Q: The target is the KTSC domain-containing protein from Brevundimonas: MPSSVIRGFSYDEPKRRLRITFVSGDVYDYLDVPPMIFDGLRVAQSKGGFFASHIRERFTFERVSIALP

The starting binder is a nanobody, numbered sequentially along its chain: QVQLQESGGGLVQAGGSLRLTCALSERTDGIEIMGWFRQPPGKEREFVASLLWSDGSAHYTDSVKGRFTISRDNAENTLYLQMNSLKTEDTAVYYCAALIRSRRNPSKLNEYWGQGTQVTVSS

Predicted starting complex, target first:
Amino acid sequence: MPSSVIRGFSYDEPKRRLRITFVSGDVYDYLDVPPMIFDGLRVAQSKGGFFASHIRERFTFERVSIALP
Amino acid sequence: QVQLQESGGGLVQAGGSLRLTCALSERTDGIEIMGWFRQPPGKEREFVASLLWSDGSAHYTDSVKGRFTISRDNAENTLYLQMNSLKTEDTAVYYCAALIRSRRNPSKLNEYWGQGTQVTVSS
Repeated sequence: MPSSVIRGFSYDEPKRRLRITFVSGDVYDYLDVPPMIFDGLRVAQSKGGFFASHIRERFTFERVSIALP
Repeated sequence: QVQLQESGGGLVQAGGSLRLTCALSERTDGIEIMGWFRQPPGKEREFVASLLWSDGSAHYTDSVKGRFTISRDNAENTLYLQMNSLKTEDTAVYYCAALIRSRRNPSKLNEYWGQGTQVTVSS
């Protein structure tokens, strides 16, 4: 279970893909995320609170697999 | 069926003001976020402002901070964008958007967009 504390995030608007990096080091891609959700996360006083309330169980996601050299 | 209708656009001289209105077609429970986007001539649609429904907090793109104010009416059926100190670069079609919880599945959000209203700022 990833931490609800967010280290960072990025958004690919054409693909509607929201990448969230948690302080645990876990990285998840959330799929089919409307732009307004990304903007809401950007403005939220509590990023973790917004994630838990508006993202966590509302969008399909993939855990990011990182290929090591 | 929820529909969004923008109004209040028009032609205004630089330095002037306009107030955009976005009406929901019916009283609607489950609004999560409403906001305004704009599409300048020949450019992609861009974020302008949003209002988080739970606590009323607002966010603005940097170019409109201090000049634009997003708000809602007491009945929560209408979203406003007060645009002051308008500049020619504010010329665009302005769109209202809403994310509303699905009645069938409240964990899902339905996305609604208005048809747009033209704002033209002349020098």

A: Every structure and binding outcome here is a prediction from modeling, with nothing measured.

Q: Round 1 makes L52T, I100R and S107A in the binder. L52, in CDR2, rests against target F50. In CDR3, I100 has no lasting contact and S107 grazes target E57 and R58. What happens?

A: The variant outperforms the start in silico by a wide margin and becomes the parent. The pose shifts: T52 meets target S53, and binder I33 leaves target M36 and F50 for H54 and R58. Binder F47 gains target G40, while binder E32 loses its hydrogen bond to H54. R100 stays free and A107 stays peripheral. Smaller, polar threonine may allow this reseating, but no edit can be credited individually.

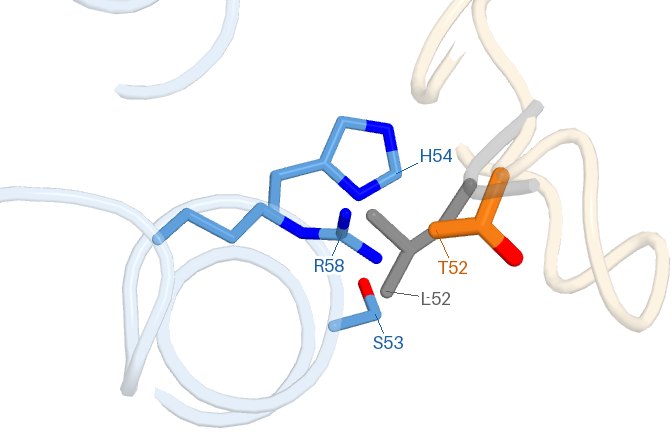
L52T near target S53, H54 and R58, with the old binder laid onto the new pose, the old side chain gray, the new one orange and target residues blue. Only one of the repeated predictions is pictured each time, with dashes for its possible hydrogen bonds; the description keeps to bonds found in a majority of the models.

Q: Round 2 combines E32G, I33M and E111Q. In CDR1, E32 forms a salt bridge with target R58, and I33 lies against H54 and R58. CDR3's E111 touches target P34 and M36 and hydrogen-bonds to the M36 backbone. How does it fare?

A: The set is predicted to be very harmful. G32 makes no lasting contact, M33 moves to target M36 and I37, and Q111 keeps the backbone bond. The target's H54 trades its hydrogen bond with binder S50 for one with T52. Losing the salt bridge is a plausible cause, though the edits are not separated.

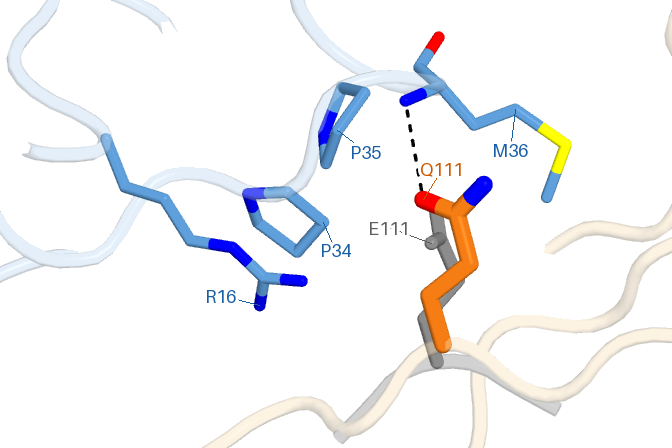
E111Q with target R16, P34, P35 and M36.

Q: Round 3 brings T52L, S57I and R100I. T52 contacts target S53, CDR2's S57 brushes S53 and H54, and R100 has no regular partner. And the result?

A: It badly underperforms the parent in silico. L52 lies against target F50 and H54, while I57 and I100 make no lasting contact. The pose shifts, taking binder I33 back to target M36 and placing binder R101 near the like charge of target R58. Restoring two starting residues may undo round 1's seating.

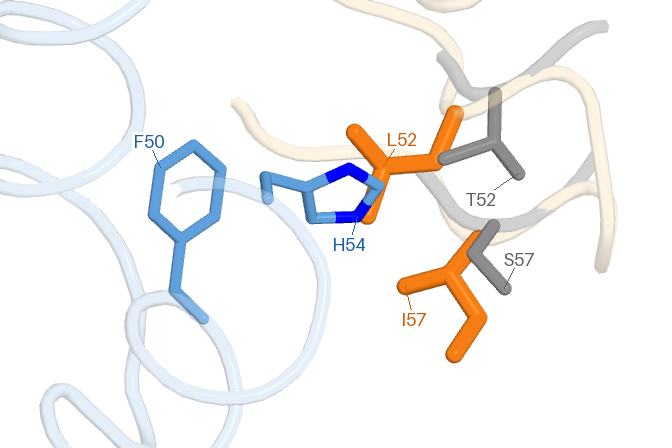
T52L and S57I with target F50 and H54, the old binder laid onto the new pose.

Q: Round 4 is L109N alone. This CDR3 leucine sits against target F59. What does asparagine do?

A: It is predicted to be severely harmful, and the complex can no longer be modeled with confidence. A polar amide probably cannot replace leucine's hydrophobic contact with the aromatic ring.

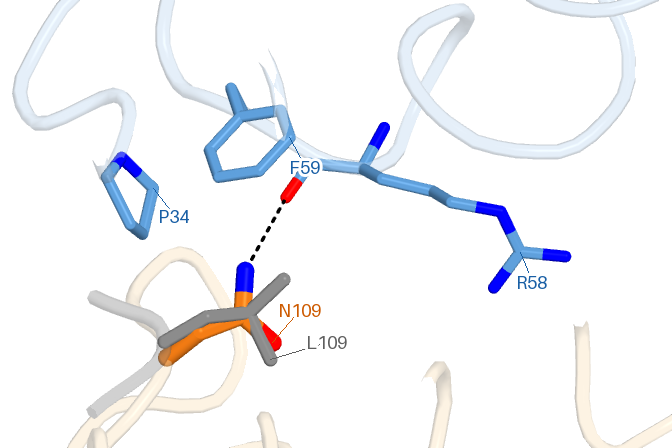
L109N with target P34, R58 and F59.

Q: Round 5 makes K108R, L109K and E111D in CDR3. K108 touches target D32, L109 touches F59, and E111 holds the M36 backbone. How do they do?

A: Together they underperform heavily in silico, with no reliable pose. Lysine puts a charge where leucine met a ring, and shorter aspartate may not reach the backbone. Either could contribute, and K108R cannot be judged separately.

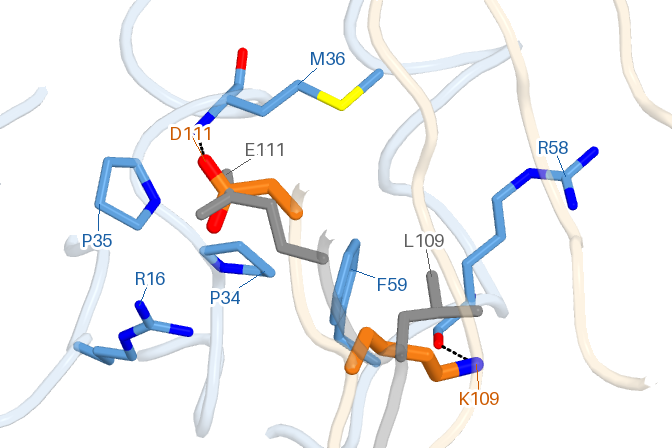
E111D and L109K with target R16, P34, P35, M36, R58 and F59.

Q: Round 6 has L51H, L109R and E111R. CDR2's L51 only skims target H54, while L109 and E111 meet target F59 and M36, respectively. What follows?

A: The prediction is that they are very harmful, and the binder's placement becomes uncertain. Position 109 again loses its hydrophobic side chain, and arginine at 111 cannot accept a backbone hydrogen bond as glutamate can. Both are possible reasons.

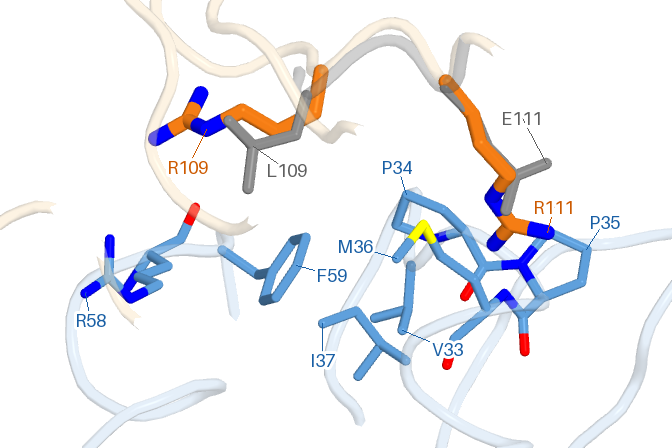
E111R and L109R, laid onto the parent's pose, with the target's V33 through I37, R58 and F59.

Q: Round 7 is A107Q, at a CDR3 alanine that grazes target R58 and T60. What comes of it?

A: The edit is predicted to be harmless, about level with the parent, which is kept. Glutamine grazes the same residues, suggesting an edge position with room to spare and little to gain.

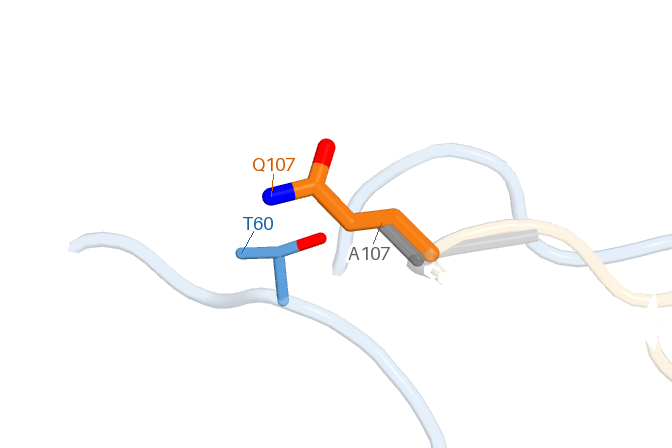
A107Q beside target T60.

Q: Round 8 combines E32R, S50T and E111I. E32 pairs with target R58, CDR2's S50 hydrogen-bonds to H54, and E111 bonds to the M36 backbone. Where does that lead?

A: In silico it underperforms by a lot, yielding no trustworthy complex. Arginine would face a like charge, isoleucine's side chain cannot hydrogen-bond, and threonine adds a methyl beside the bonding hydroxyl. Their shares of the loss are unknown.

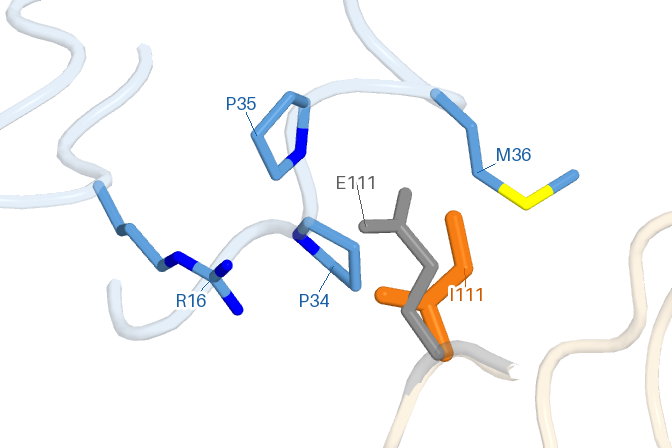
E111I, laid onto the parent's pose, with target R16, P34, P35 and M36.

Q: Round 9 makes I33D, T52S and L99H. I33 contacts target H54 and R58, T52 contacts S53, and CDR3's L99 nestles against P34, M36 and I37. What is the outcome?

A: The trio is predicted to be harmful, and the binder adopts a different pose. D33 bonds to the target's M36 backbone, H99 bonds to D39, both touch P35 and M36, and S52 loses contact. The new hydrogen bonds apparently do not make up for the original packing.

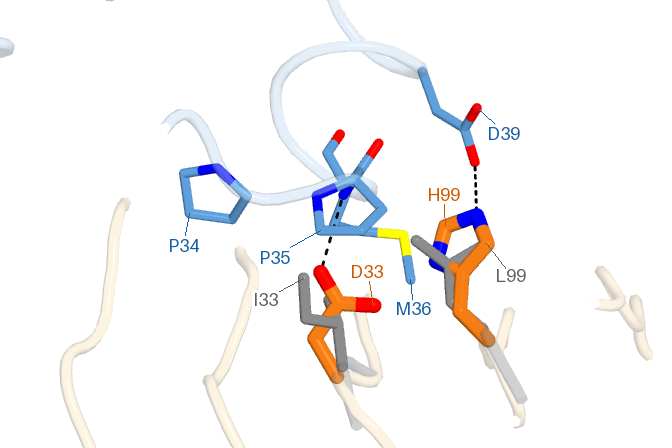
L99H and I33D with target P34, P35, M36 and D39, the old binder laid onto the new pose.

Q: Round 10 brings T52R, N105D and N110H. T52 lies against target S53, and neither CDR3 asparagine has a lasting contact. How does it compare?

A: It underperforms the parent in silico. R52 keeps touching S53 and bonds to its backbone, while D105 and H110 stay free. Despite gains elsewhere, target R58 loses its contact with binder I33 and its backbone hydrogen bond with binder R101. That may outweigh the additions.

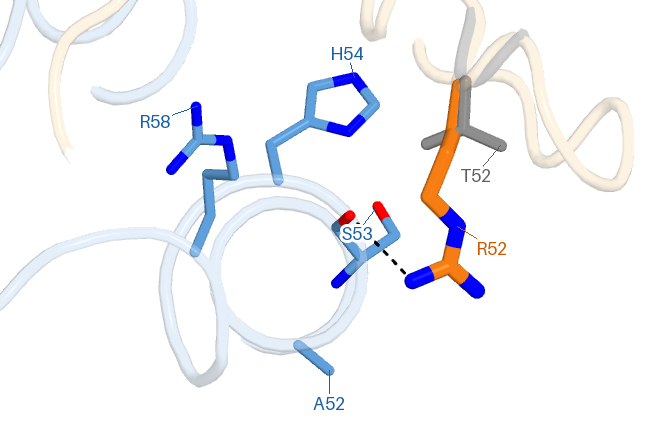
T52R with target A52, S53, H54 and R58.

Q: Round 11 is S50G, at the serine that hydrogen-bonds to target H54. What happens?

A: This is predicted to be highly harmful. Glycine makes no lasting contact and the pose shifts: binder I33 returns to target M36 and F50, and binder R101 nears the positive charge of target R58. The small hydroxyl seems to help fix the whole binder's orientation.

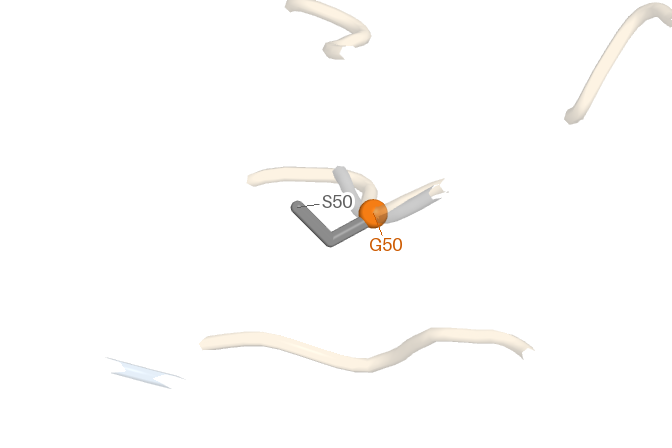
S50G, with the old binder laid onto the new pose and no target residue close enough to draw.

Q: Round 12 is L99I. The leucine contacts target P34, M36 and I37. How does its isomer do?

A: Isoleucine underperforms in silico, although it touches the same residues. The contacts do not explain the loss; branching closer to the backbone may simply fit less well.

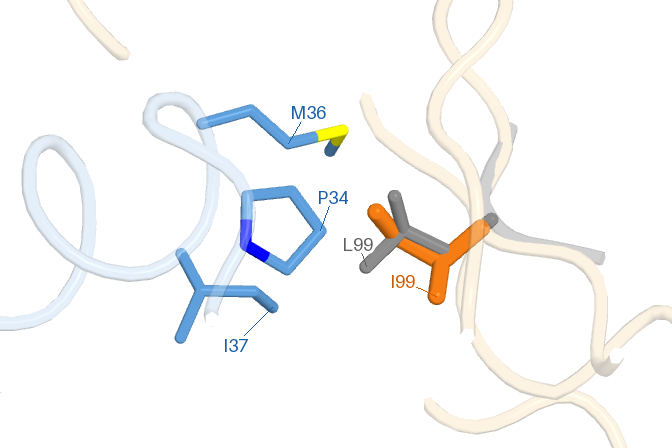
L99I with target P34, M36 and I37.

Q: Round 13 is R101K. This CDR3 arginine hydrogen-bonds to the backbone of target R58. What does lysine give?

A: A very harmful result is predicted, with no dependable pose. Since the charge is preserved, arginine's reach and flat, hydrogen-donating guanidinium group are probably what matter.

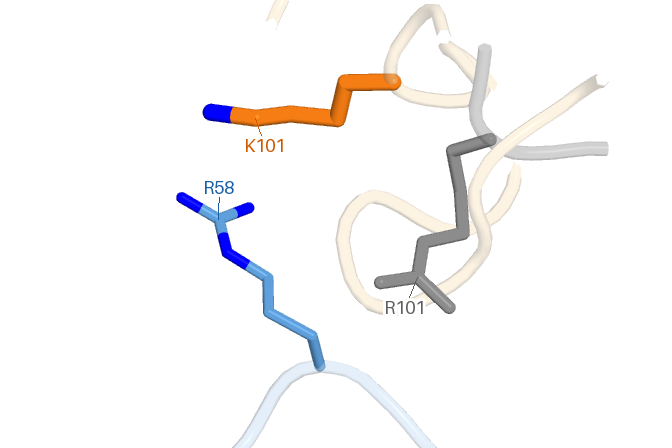
R101K beside target R58.

Q: Round 14 is E32D, at the glutamate that forms a salt bridge with target R58. And this one?

A: It underperforms sharply in silico, leaving the pose unresolved. Aspartate has the same charge but is one carbon shorter, so the bridge likely depends on length too.

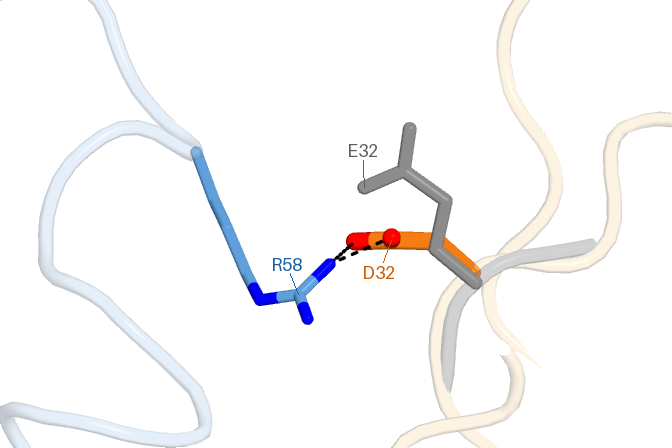
E32D beside target R58.

Q: Round 15 is R101N, again at the arginine bonded to the target's R58 backbone. What is predicted?

A: Asparagine is predicted to be very harmful, with no convincing placement. It can donate hydrogen bonds but is much shorter. Taken with lysine, this suggests a specific need for arginine's geometry.

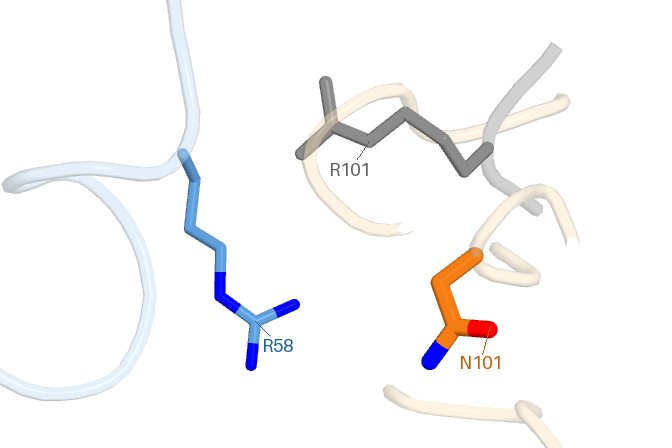
R101N beside target R58.

Q: Round 16 is I33K. The isoleucine lies against target H54 and R58. How does it fare?

A: The variant underperforms greatly in silico, and no reliable complex emerges. Lysine would replace a compact hydrophobic group with a positive charge near R58, probably costing packing and adding repulsion.

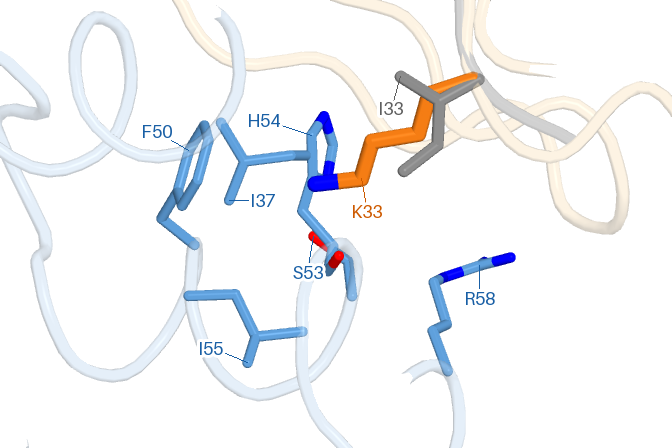
I33K, laid onto the parent's pose, with target I37, F50, S53, H54, I55 and R58.

Q: Round 17 is S57I. The serine brushes target S53 and H54. What results?

A: The edit is predicted to be helpful, and this variant becomes the parent. I57 settles against target S53, probably filling space that serine left open. In round 3 the same edit made no lasting contact, so its value appears to depend on the pose that accompanies T52 and R100.

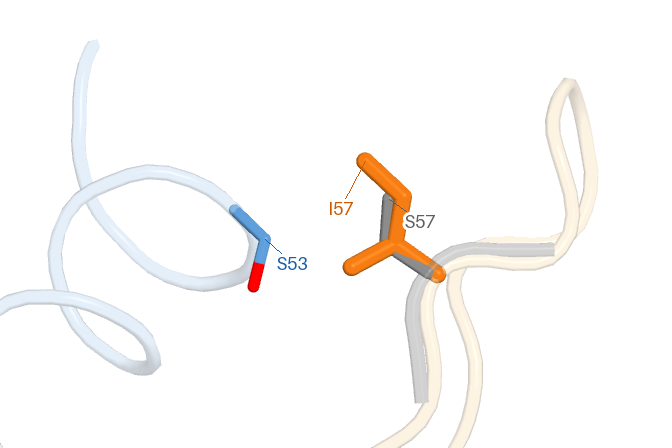
S57I beside target S53.

Q: Round 18 combines S50T, L99S and R101Y. S50 bonds to target H54, L99 contacts P34, M36 and I37, and R101 bonds to the R58 backbone. How does it compare?

A: It underperforms the new parent by far in silico, without a credible pose. Serine would leave the hydrophobic patch poorly covered, and tyrosine lacks the guanidinium group. S50T again comes with other edits, so its own effect is unknown.

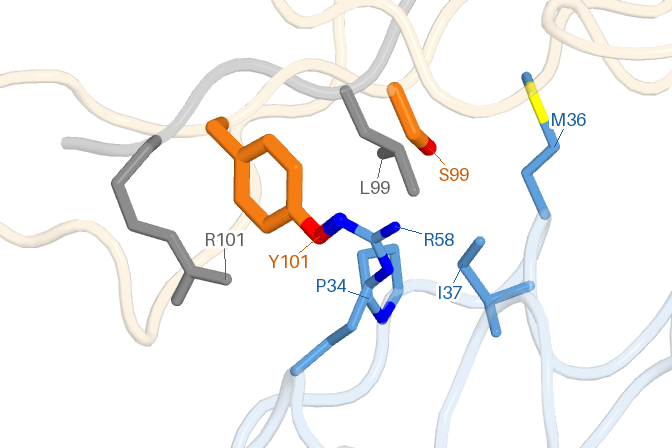
L99S and R101Y with target P34, M36, I37 and R58.

Q: Which design is best overall?

A: The round 17 variant, carrying L52T, S57I, I100R and S107A, which far outperforms the start in silico and has a confidently modeled interface: QVQLQESGGGLVQAGGSLRLTCALSERTDGIEIMGWFRQPPGKEREFVASLTWSDGIAHYTDSVKGRFTISRDNAENTLYLQMNSLKTEDTAVYYCAALRRSRRNPAKLNEYWGQGTQVTVSS

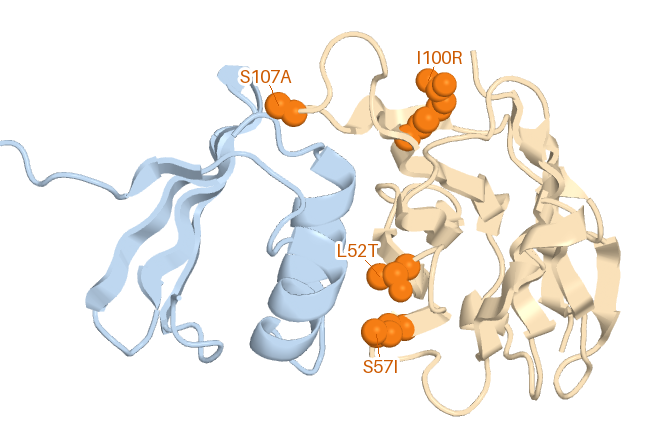
The final complex, with the target pale blue, the binder pale orange and side chains that differ from the start as orange spheres.

Q: What does this target want from a binder?

A: The predictions favor precise partners around target R58: glutamate at binder 32 for the salt bridge, isoleucine at 33 for packing, and arginine at 101 for the backbone bond. At target H54 they favor binder S50's hydroxyl, and at S53 binder I57 alongside T52, although T52 is never tested alone.

They also favor leucine at binder 99 against target P34, M36 and I37, and at 109 against F59. Binder E111 holds the M36 backbone, but changes only in combinations. Binder F37, F47, H59, K65, A97 and W113 add contacts that no edit tests, and position 107 tolerates glutamine.

The models argue against polar replacements for those leucines, a positive charge at binder 33, and removing the hydroxyl at 50. Even the conservative E32D, L99I and R101K are predicted to be harmful, so length and shape appear to matter along with charge and hydrophobicity.